Tuning a minibinder against an archaeal sulfur carrier protein

The starting design was an 89-residue minibinder modeled with a face of beta strands and loops against its target, the sulfur carrier subunit of an archaeal molybdopterin synthase. All structures here were computed, and every effect on binding is a prediction drawn from them, not a measurement.

Target sequence: MKITVKFFSEHRKVIGKEKIEMNISRDTKISDVLNILTEEYPELDKLRRSTLVSLNHEYTEMNKILKENDELAFFPPVGGG

Starting binder sequence: EINMKSVTLVLEYPNGKIEEETAPSSLAKVAQEDEYLMIGIFDEKGDAIRRGVFNKNNPKLGVLVDVKKDGELDYSNPIKILSAKIEKQ

Predicted complex (target, then binder):
Amino acid sequence: MKITVKFFSEHRKVIGKEKIEMNISRDTKISDVLNILTEEYPELDKLRRSTLVSLNHEYTEMNKILKENDELAFFPPVGGG
Amino acid sequence: EINMKSVTLVLEYPNGKIEEETAPSSLAKVAQEDEYLMIGIFDEKGDAIRRGVFNKNNPKLGVLVDVKKDGELDYSNPIKILSAKIEKQ
């Protein structure tokens, strides 16, 4: 199934794109998507624990299961700390 | 990262109380990209104590969460950001 993932700020710098489309299996969680991306872009690892996420333009937690055509946005921390 | 004097947030706490809080640039940082504001609140040592995101076009995204001592976000008591205003230098 296909989802869209949007990136901002430091995530954009690391990934080099504003958004991507991903093919994922059933029962994939938001946290699994972040794991997949961190394997490809290891610099994301230092940002992960301070990352906020939205699902379809609403704040959500990382444990939500994704559906066909869902839109994720990952928001990195401001100022490092 | 926005060059600002302060940021003022209107917050709705989990108990339903609504408060207006202003943080000076010494204790807050804000980055704007497109319609989103990404917000960090810090203590005087420079450690992050809260992080948030706000979208003026989609207020349901407006959230501020506590940062645990280990730097991980604490999602158990999210605070709603109802509005955010930047005061420029």
């Amino acid at each position: 199934m296909k989802i869209t993932v949007k990136f901002f700020s430091e995530h954009r710098k690391v990934i080099g794109k504003e958004k991507i489309e991903m093919n994922i299996s059933r029962d994939t969680k938001i946290s699994d998507v972040l794991n997949i991306l961190t394997e490809e872009y290891p610099e994301l690892d230092k940002l992960r624990r301070s990352t906020l996420v939205s699902l379809n333009h609403e704040y959500t937690e990382m444990n939500k299961i994704l559906k066909e055509n869902d839109e994720l946005a990952f928001f990195p921390p401001v100022g490092g700390g | 990262e926005i060059n600002m004097k302060s940021v003022t947030l209107v917050l709705e706490y989990p108990n339903g109380k609504i408060e207006e809080e202003t943080a000076p640039s010494s204790l807050a940082k804000v980055a704007q990209e497109d319609e989103y504001l990404m917000i960090g609140i810090f203590d005087e040592k420079g450690d992050a104590i809260r992080r948030g995101v706000f979208n003026k076009n989609n207020p349901k995204l407006g959230v501020l969460v506590d940062v645990k001592k280990d730097g991980e976000l604490d999602y158990s008591n999210p605070i709603k950001i109802l509005s955010a205003k930047i005061e420029k230098q």

At the center of the interface, binder Tyr36 and Met38 lay against the target's Phe8 and Phe75, while binder Val53 and Leu61 also touched Phe75. On one flank, binder Glu33 and Asp34 formed salt bridges with target Arg12. On the other, binder Leu73 made a backbone hydrogen bond with target Arg49 and rested against Ser50, Thr51 and Leu52. Binder Arg51 and Ala31 met the target's tail at Pro77 and Val78, respectively.

Each variant carried one swap in the binder and was compared with the reference, the best design up to that point. Some contacts shifted from model to model even where the residue was unchanged.

Swapping Tyr75 to Gln was computed to be favorable. In this binder loop, tyrosine had leaned on target Tyr59 and hydrogen bonded to the backbone of target Thr51. Glutamine gave up that bond but formed one with Tyr59, stayed against it and also reached target Glu61. A flexible side chain with a polar tip appeared to suit this partly polar edge. The variant became the reference.

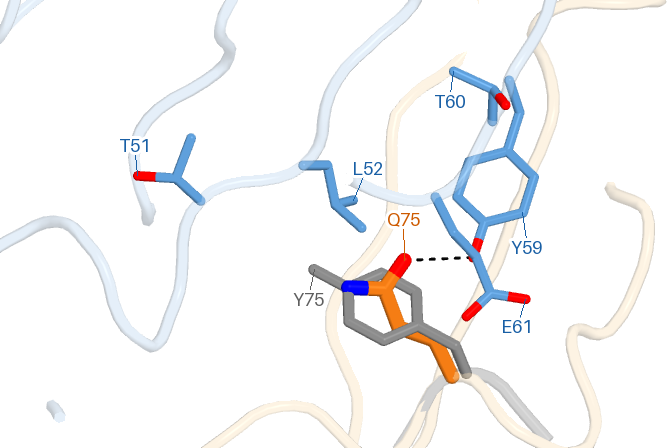
Binder Tyr75 to Gln near target Thr51, Tyr59 and Glu61, with the old side chain gray, the new one orange and target residues blue. Here and below, any dashes link polar atoms that lie close in one sampled model; some don't hold up in repeat predictions, and the text doesn't count them.

For Ile49 to Gln, the computed effect was neutral. Neither side chain at this strand position kept up any contact with the target, which probably explains why trading a hydrophobic group for a polar one mattered so little. The reference kept isoleucine.

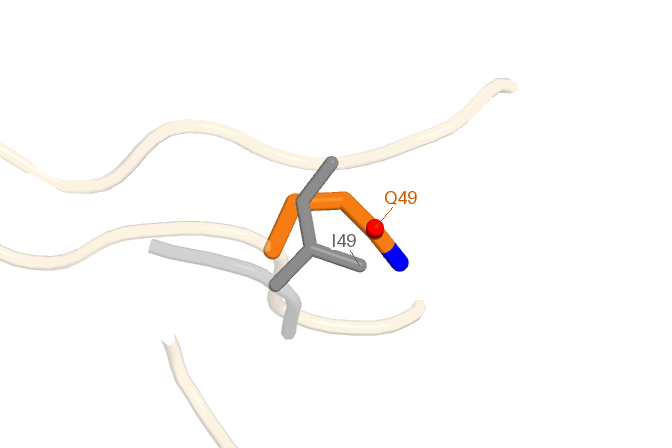
Binder Ile49 to Gln, with no target residue close enough to be drawn.

Phe42 to Arg left predicted binding about where it was. The binder's phenylalanine had rested on Gly79 and Gly80 in the target's tail, whereas arginine only grazed Gly79 and Gly81. Binder Arg51 gained a hydrogen bond to the Gly81 backbone, and binder Gln75 lost touch with target Glu61. An aromatic ring was apparently not essential beside these glycines, but the swap was not adopted.

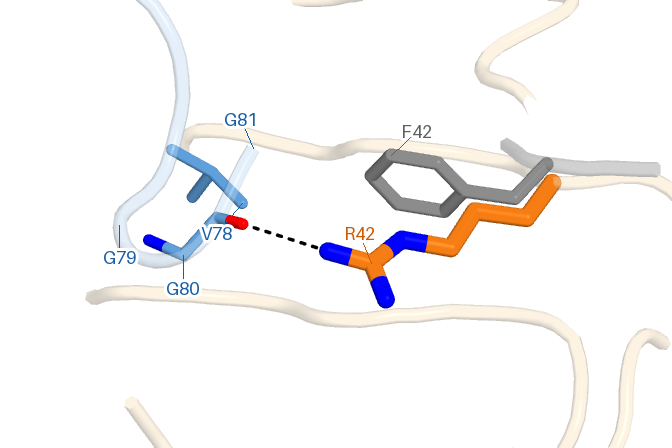
Binder Phe42 to Arg beside target Val78, Gly79, Gly80 and Gly81.

The variant with Arg51 to Val was computed to be unfavorable. From its binder strand, the long arginine had extended to target Pro77; valine touched target Leu52 instead. A short, branched side chain with no polar group seemed a poor way to engage the proline and the backbone around it. Arginine stayed.

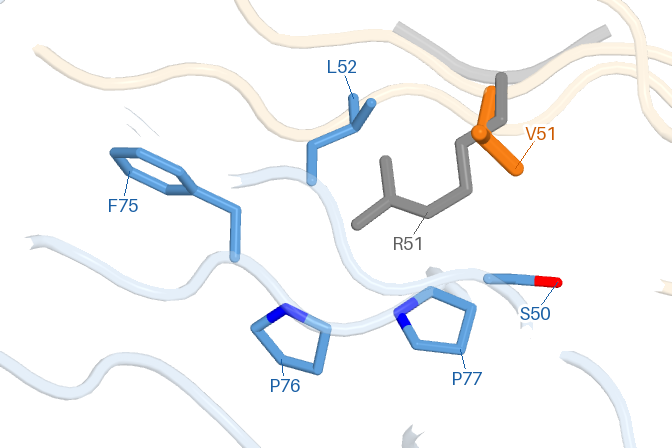
Binder Arg51 to Val among target Ser50, Leu52, Phe75 and Pro77.

Changing Glu33 to Phe came out unfavorable in the computation. Glutamate, on a binder strand, had touched target Phe8, hydrogen bonded to both the backbone and side chain of target Ser9, and paired with target Arg12. Phenylalanine lay against Phe8 and Ser9 but made none of the polar links. New contacts elsewhere, including a hydrogen bond from binder Tyr36 to target His57, did not compensate. A wholly nonpolar ring may have been ill suited to the serine and arginine, and the variant was dropped.

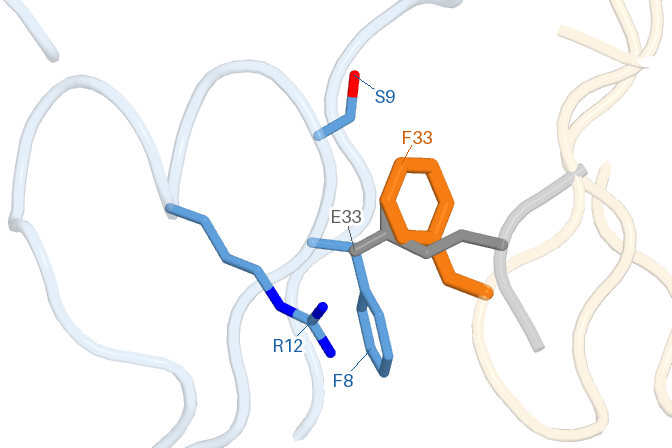
Binder Glu33 to Phe facing target Phe8, Ser9 and Arg12.

Ala31 to Phe made no appreciable computed difference. In these models, both the small methyl group and the large ring merely brushed target Val78, so extra bulk on this binder strand found little to cover. A hydrogen bond between binder Asp70 and target Arg49 disappeared without evident cost. Alanine was retained.

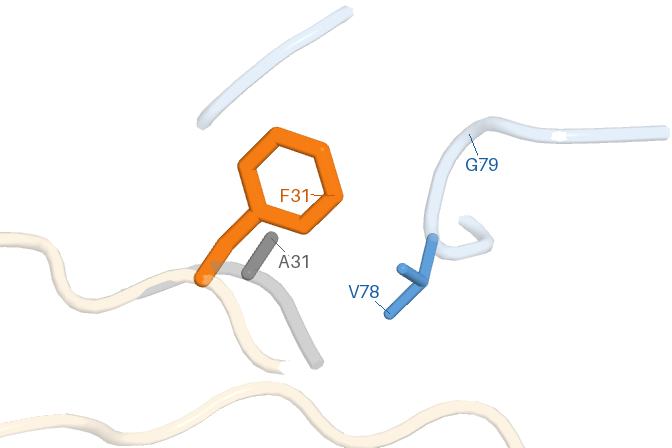
Binder Ala31 to Phe near target Val78 and Gly79.

With Leu61 to Asp, the computed effect was unfavorable. Leucine had reached from a binder loop onto target Phe75, while aspartate sat against target His57 and Tyr59. Binder Tyr36 gained a hydrogen bond to His57, but binder Gln75 and Pro78 lost their contacts with target Glu61 and Tyr59, respectively. Replacing hydrophobic cover on Phe75 with a charge was the likely cost, and leucine remained.

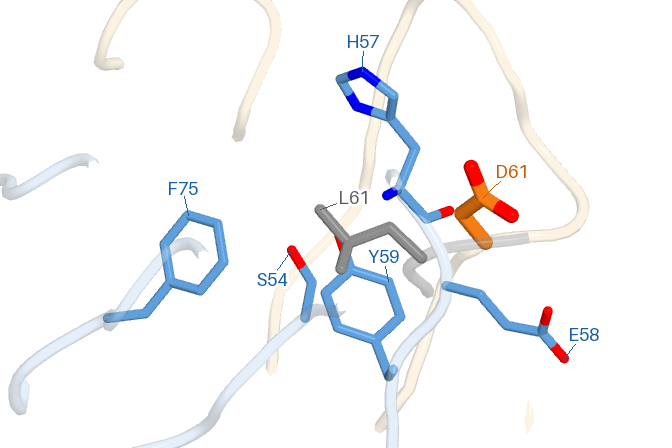
Binder Leu61 to Asp among target Ser54, His57, Tyr59 and Phe75.

Met38 to Trp was computed to be unfavorable. Methionine, on a central binder strand, had lain across target Phe8 and Phe75. Tryptophan kept both, added target Pro76 and Val78, and hydrogen bonded to the Pro76 backbone, while binder Asp70 and Gln75 lost contacts elsewhere. Touching more of the target did not mean a better predicted fit, perhaps because the rigid rings adapted less well than methionine's flexible chain. The reference was unchanged.

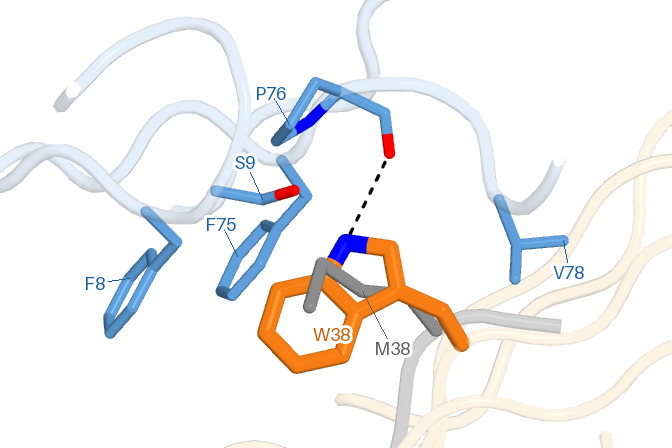
Binder Met38 to Trp against target Phe8, Phe75, Pro76 and Val78.

The swap of Leu73 to Trp was computed to be strongly unfavorable. Leucine had nestled against target Ser50 and Leu52, its strand joined backbone to backbone with target Arg49. Tryptophan still touched Ser50 and Leu52 and hydrogen bonded to the Arg49 and Ser50 backbones. However, binder Met38 came off target Phe75, binder Val53 came off Leu52, and binder Asp70 lost its bond to Arg49. The bulky ring may have pried the central surfaces apart, and it was discarded.

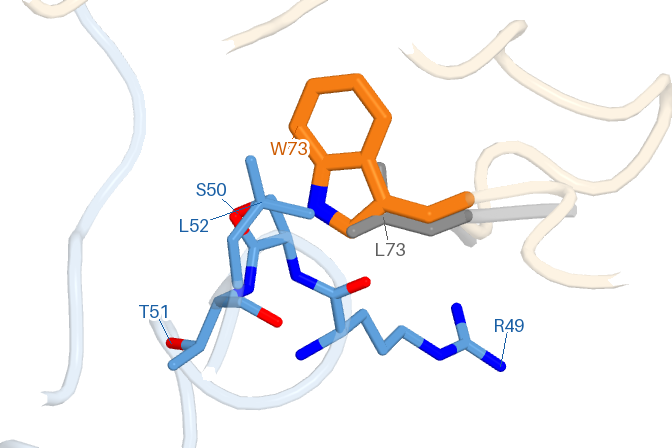
Binder Leu73 to Trp alongside target Arg49, Ser50, Thr51 and Leu52.

For Glu33 to Tyr, the computed effect was favorable. Like phenylalanine earlier, tyrosine lay against target Phe8 and Ser9 and surrendered glutamate's hydrogen bonds and its salt bridge to target Arg12. Binder Met38 gained target Pro76 and binder Leu73 gained target Thr51, while binder Val53 and Asp70 lost contacts. The local contacts did not explain why the two rings fared differently, though tyrosine's hydroxyl may have been more comfortable in these polar surroundings. This variant, carrying Gln75 and Tyr33, became the reference.

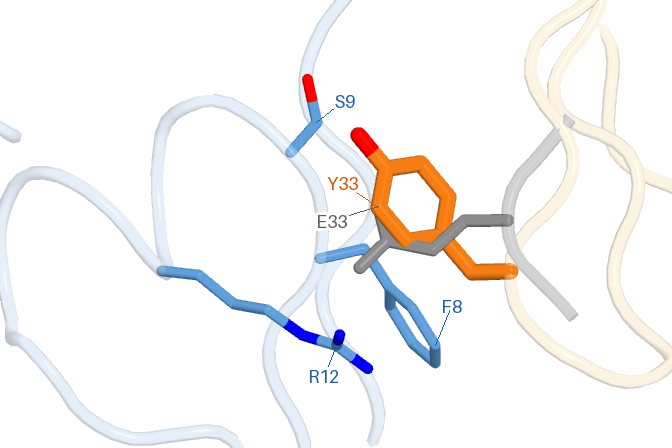
Binder Glu33 to Tyr facing target Phe8, Ser9 and Arg12.

Gln75 to Met had a large, unfavorable computed effect. Methionine stayed against target Tyr59 and picked up target Leu52, but lacked glutamine's hydrogen bond to Tyr59 and its contact with target Glu61. Binder Leu61 also shifted from target Ser54 to His57. Because the two side chains are similar in length, the result suggested that the polar amide mattered more than added hydrophobic contact. Glutamine was kept.

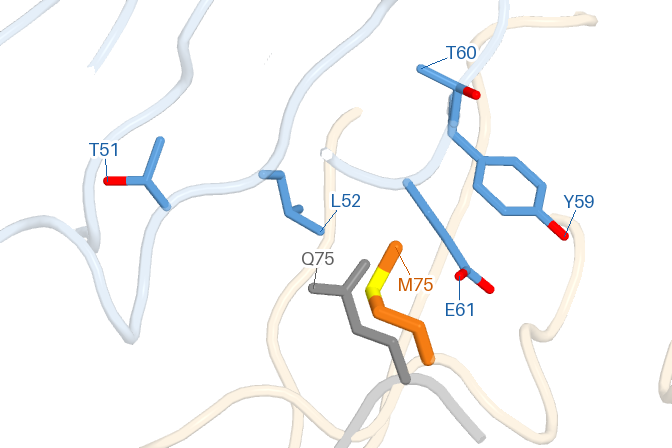
Binder Gln75 to Met near target Leu52, Tyr59 and Glu61.

Replacing Glu72 with Tyr was computed to be highly unfavorable. Glutamate, next to Leu73 on the same binder strand, had formed a salt bridge with target Arg49. Tyrosine still touched the arginine but could not balance its charge, and Leu73 lost target Thr51. A salt bridge from binder Asp34 to target Arg12 and new contacts by binder Leu61 did not make up for this. The missing charge was a plausible cause, and the swap was rejected.

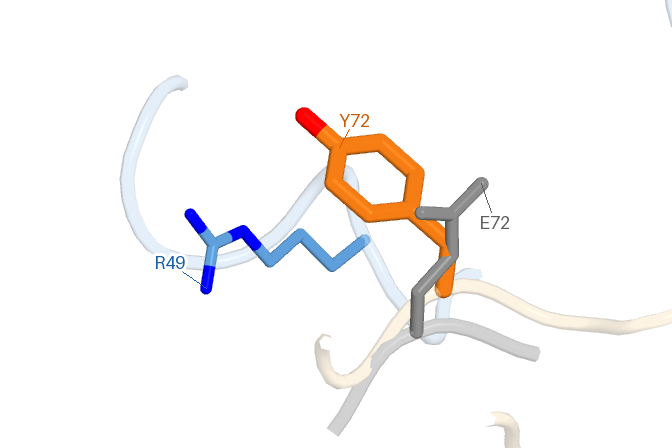
Binder Glu72 to Tyr beside target Arg49.

Gly40 to Gln registered as unfavorable in the computation. Glycine, on the same binder strand as Met38, had only skimmed target Val78. Glutamine pressed against that valine and hydrogen bonded to its backbone. These added contacts did not account for the decline; possibly the target's tail needed the room that glycine left. Glycine stayed.

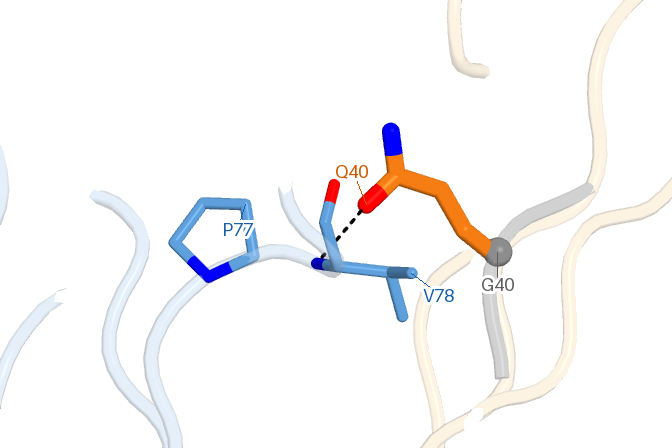
Binder Gly40 to Gln next to target Pro77 and Val78.

The Glu72 to Ser variant was computed to be unfavorable. Serine remained in touch with target Arg49 but formed no salt bridge, and hydrogen bonds gained by binder Asn58 and Asp70 did not offset the loss. With both a small and a large neutral residue faring worse, negative charge looked like the useful feature here. The reference kept glutamate.

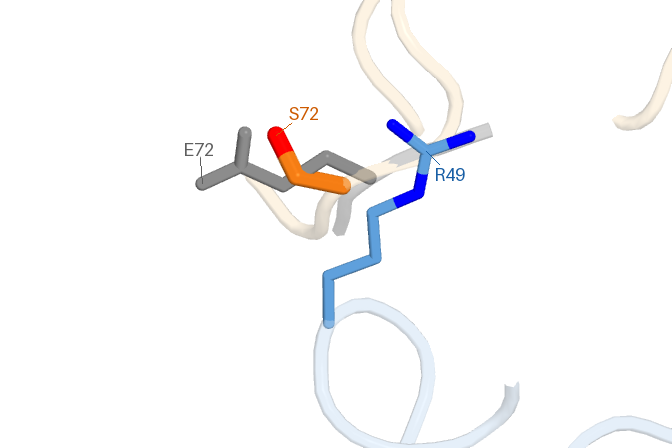
Binder Glu72 to Ser beside target Arg49.

Trimming Phe42 to Ala gave an unfavorable computed result. In this reference the ring made only glancing contact with target Val78, and alanine had no lasting contact at all. So small a difference explained little. Since arginine had been tolerated, a large side chain may have helped to border the target's tail or support the binder's own sheet. Phenylalanine remained.

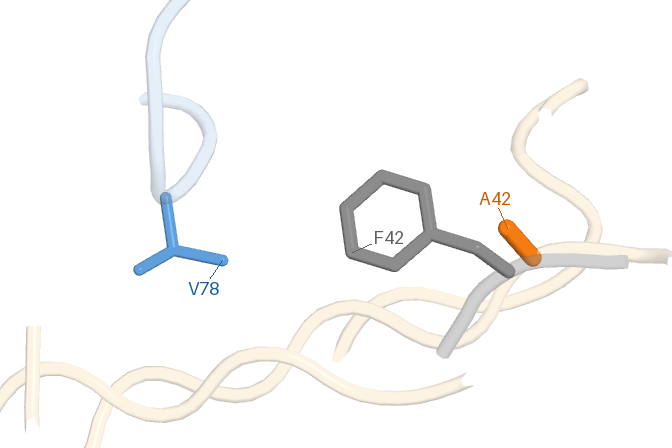
Binder Phe42 to Ala near target Val78.

Ile39 to Thr was computed to be markedly unfavorable. Both residues hardly touched target Val78, so direct contact offered no explanation. Elsewhere, binder Met38, Asn58 and Lys60 lost target Ser9, His57 and Glu58, respectively, while binder Leu61 and Val53 gained contacts. Neighboring side chains on a strand point in opposite directions, so Ile39 probably faced the binder's core, where a polar threonine could have unsettled the binding face. The variant was set aside.

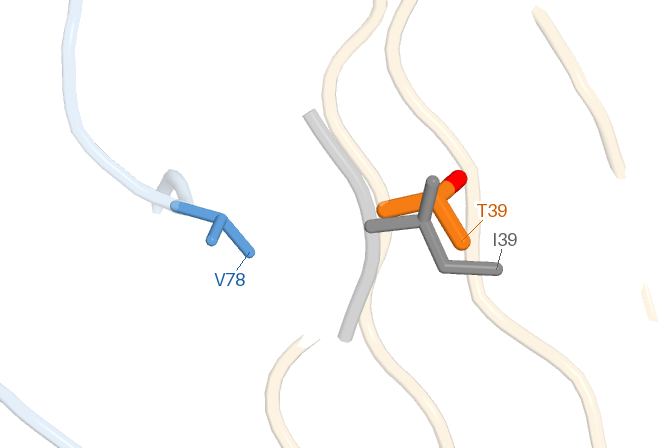
Binder Ile39 to Thr near target Val78.

When Gly40 was swapped to Met, the computed effect was unfavorable. Methionine lay against target Pro77 and Val78, where glycine had scarcely made contact. Binder Met38 lost target Ser9, and binder Leu61 replaced Asn58 against target His57. A polar and a nonpolar side chain had now both done worse here, supporting the inference that open space was preferable. Glycine was again kept.

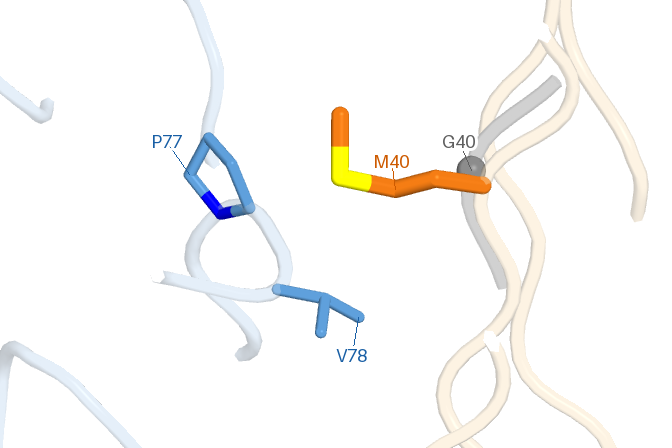
Binder Gly40 to Met next to target Pro77 and Val78.

Met38 to Val brought a large computed change in the unfavorable direction. Methionine in this reference spanned target Phe8, Ser9, Phe75, Pro76 and Val78, whereas valine reached only Phe75 and Val78. Binder Lys29, Ala31 and Tyr33 gained contacts, but binder Val65 left target Leu52, binder Leu73 left target Thr51, and the salt bridge from binder Glu72 to target Arg49 broke. Together with the tryptophan result, this pointed to a site suited to a long, slender side chain. Methionine stayed.

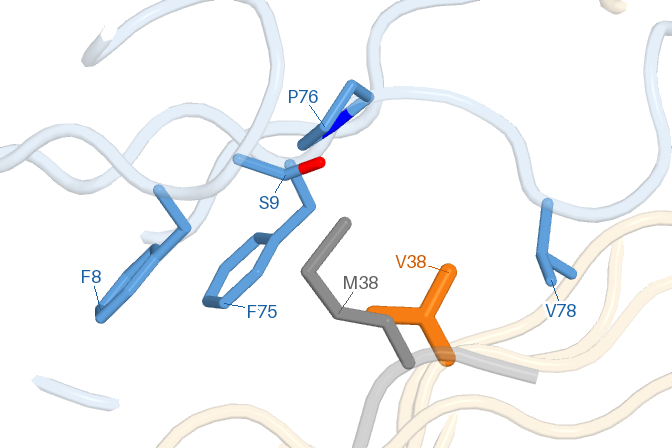
Binder Met38 to Val against target Phe8, Ser9, Phe75, Pro76 and Val78.

Swapping Arg51 to Gln was computed to be favorable. Arginine in this reference had touched target Pro77 and hydrogen bonded to the backbones of target Ser50, Phe75 and Pro76. Glutamine kept the Pro77 contact and only the Ser50 bond, and binder Tyr33 now rested against target Arg12. Unlike valine, glutamine preserved both reach and a polar tip. The lost bonds left the gain unexplained, although a neutral amide may have been cheaper to bury than a charge. The variant became the reference.

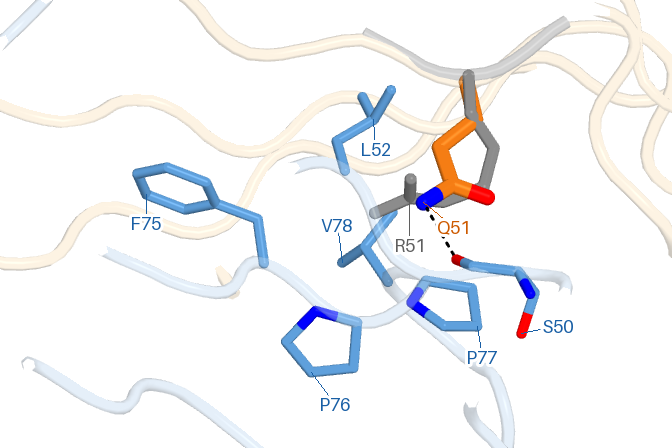
Binder Arg51 to Gln among target Ser50, Phe75, Pro76 and Pro77.

That design was the best overall, combining Tyr75 to Gln, Glu33 to Tyr and Arg51 to Gln. Its predicted binding was far more favorable than that of the starting design, and its interface was modeled with confidence.

Final binder sequence: EINMKSVTLVLEYPNGKIEEETAPSSLAKVAQYDEYLMIGIFDEKGDAIRQGVFNKNNPKLGVLVDVKKDGELDQSNPIKILSAKIEKQ

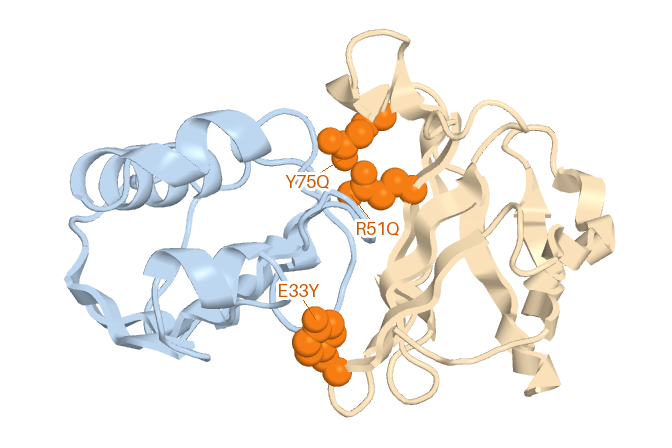
The final complex, with the target pale blue, the binder pale orange and the side chains that differ from the start shown as orange spheres.

For this target, the predictions favored well-fitted hydrophobic cover at the center. Binder Tyr36 and Met38 covered target Phe8 and Phe75, binder Val53 and Leu61 added to the cover on Phe75, and binder Val65 and Leu73 met target Leu52, with Leu73 also bonded to the backbone of target Arg49. Of the residues tried, flexible methionine was best at position 38 and leucine at 61 and 73.

Around that center, the predictions favored side chains with polar ends: tyrosine at binder position 33 against target Phe8, Ser9 and Arg12, glutamine at 51 between target Ser50 and Pro77, and glutamine at 75 bonded to target Tyr59. Glutamate was preferred at 72 beside target Arg49, although the final model showed contact there without a salt bridge. Near the target's tail, the binder did best with glycine at 40, hydrophobic isoleucine at 39 and a large residue at 42, while positions 31 and 49 tolerated the swaps tried.

The changes to avoid, by these predictions, were tryptophan at 38 or 73, shortening 38 or 42, a negative charge at 61, a polar residue at 39, a neutral one at 72, filling the space at 40, and wholly nonpolar side chains at 33, 51 or 75.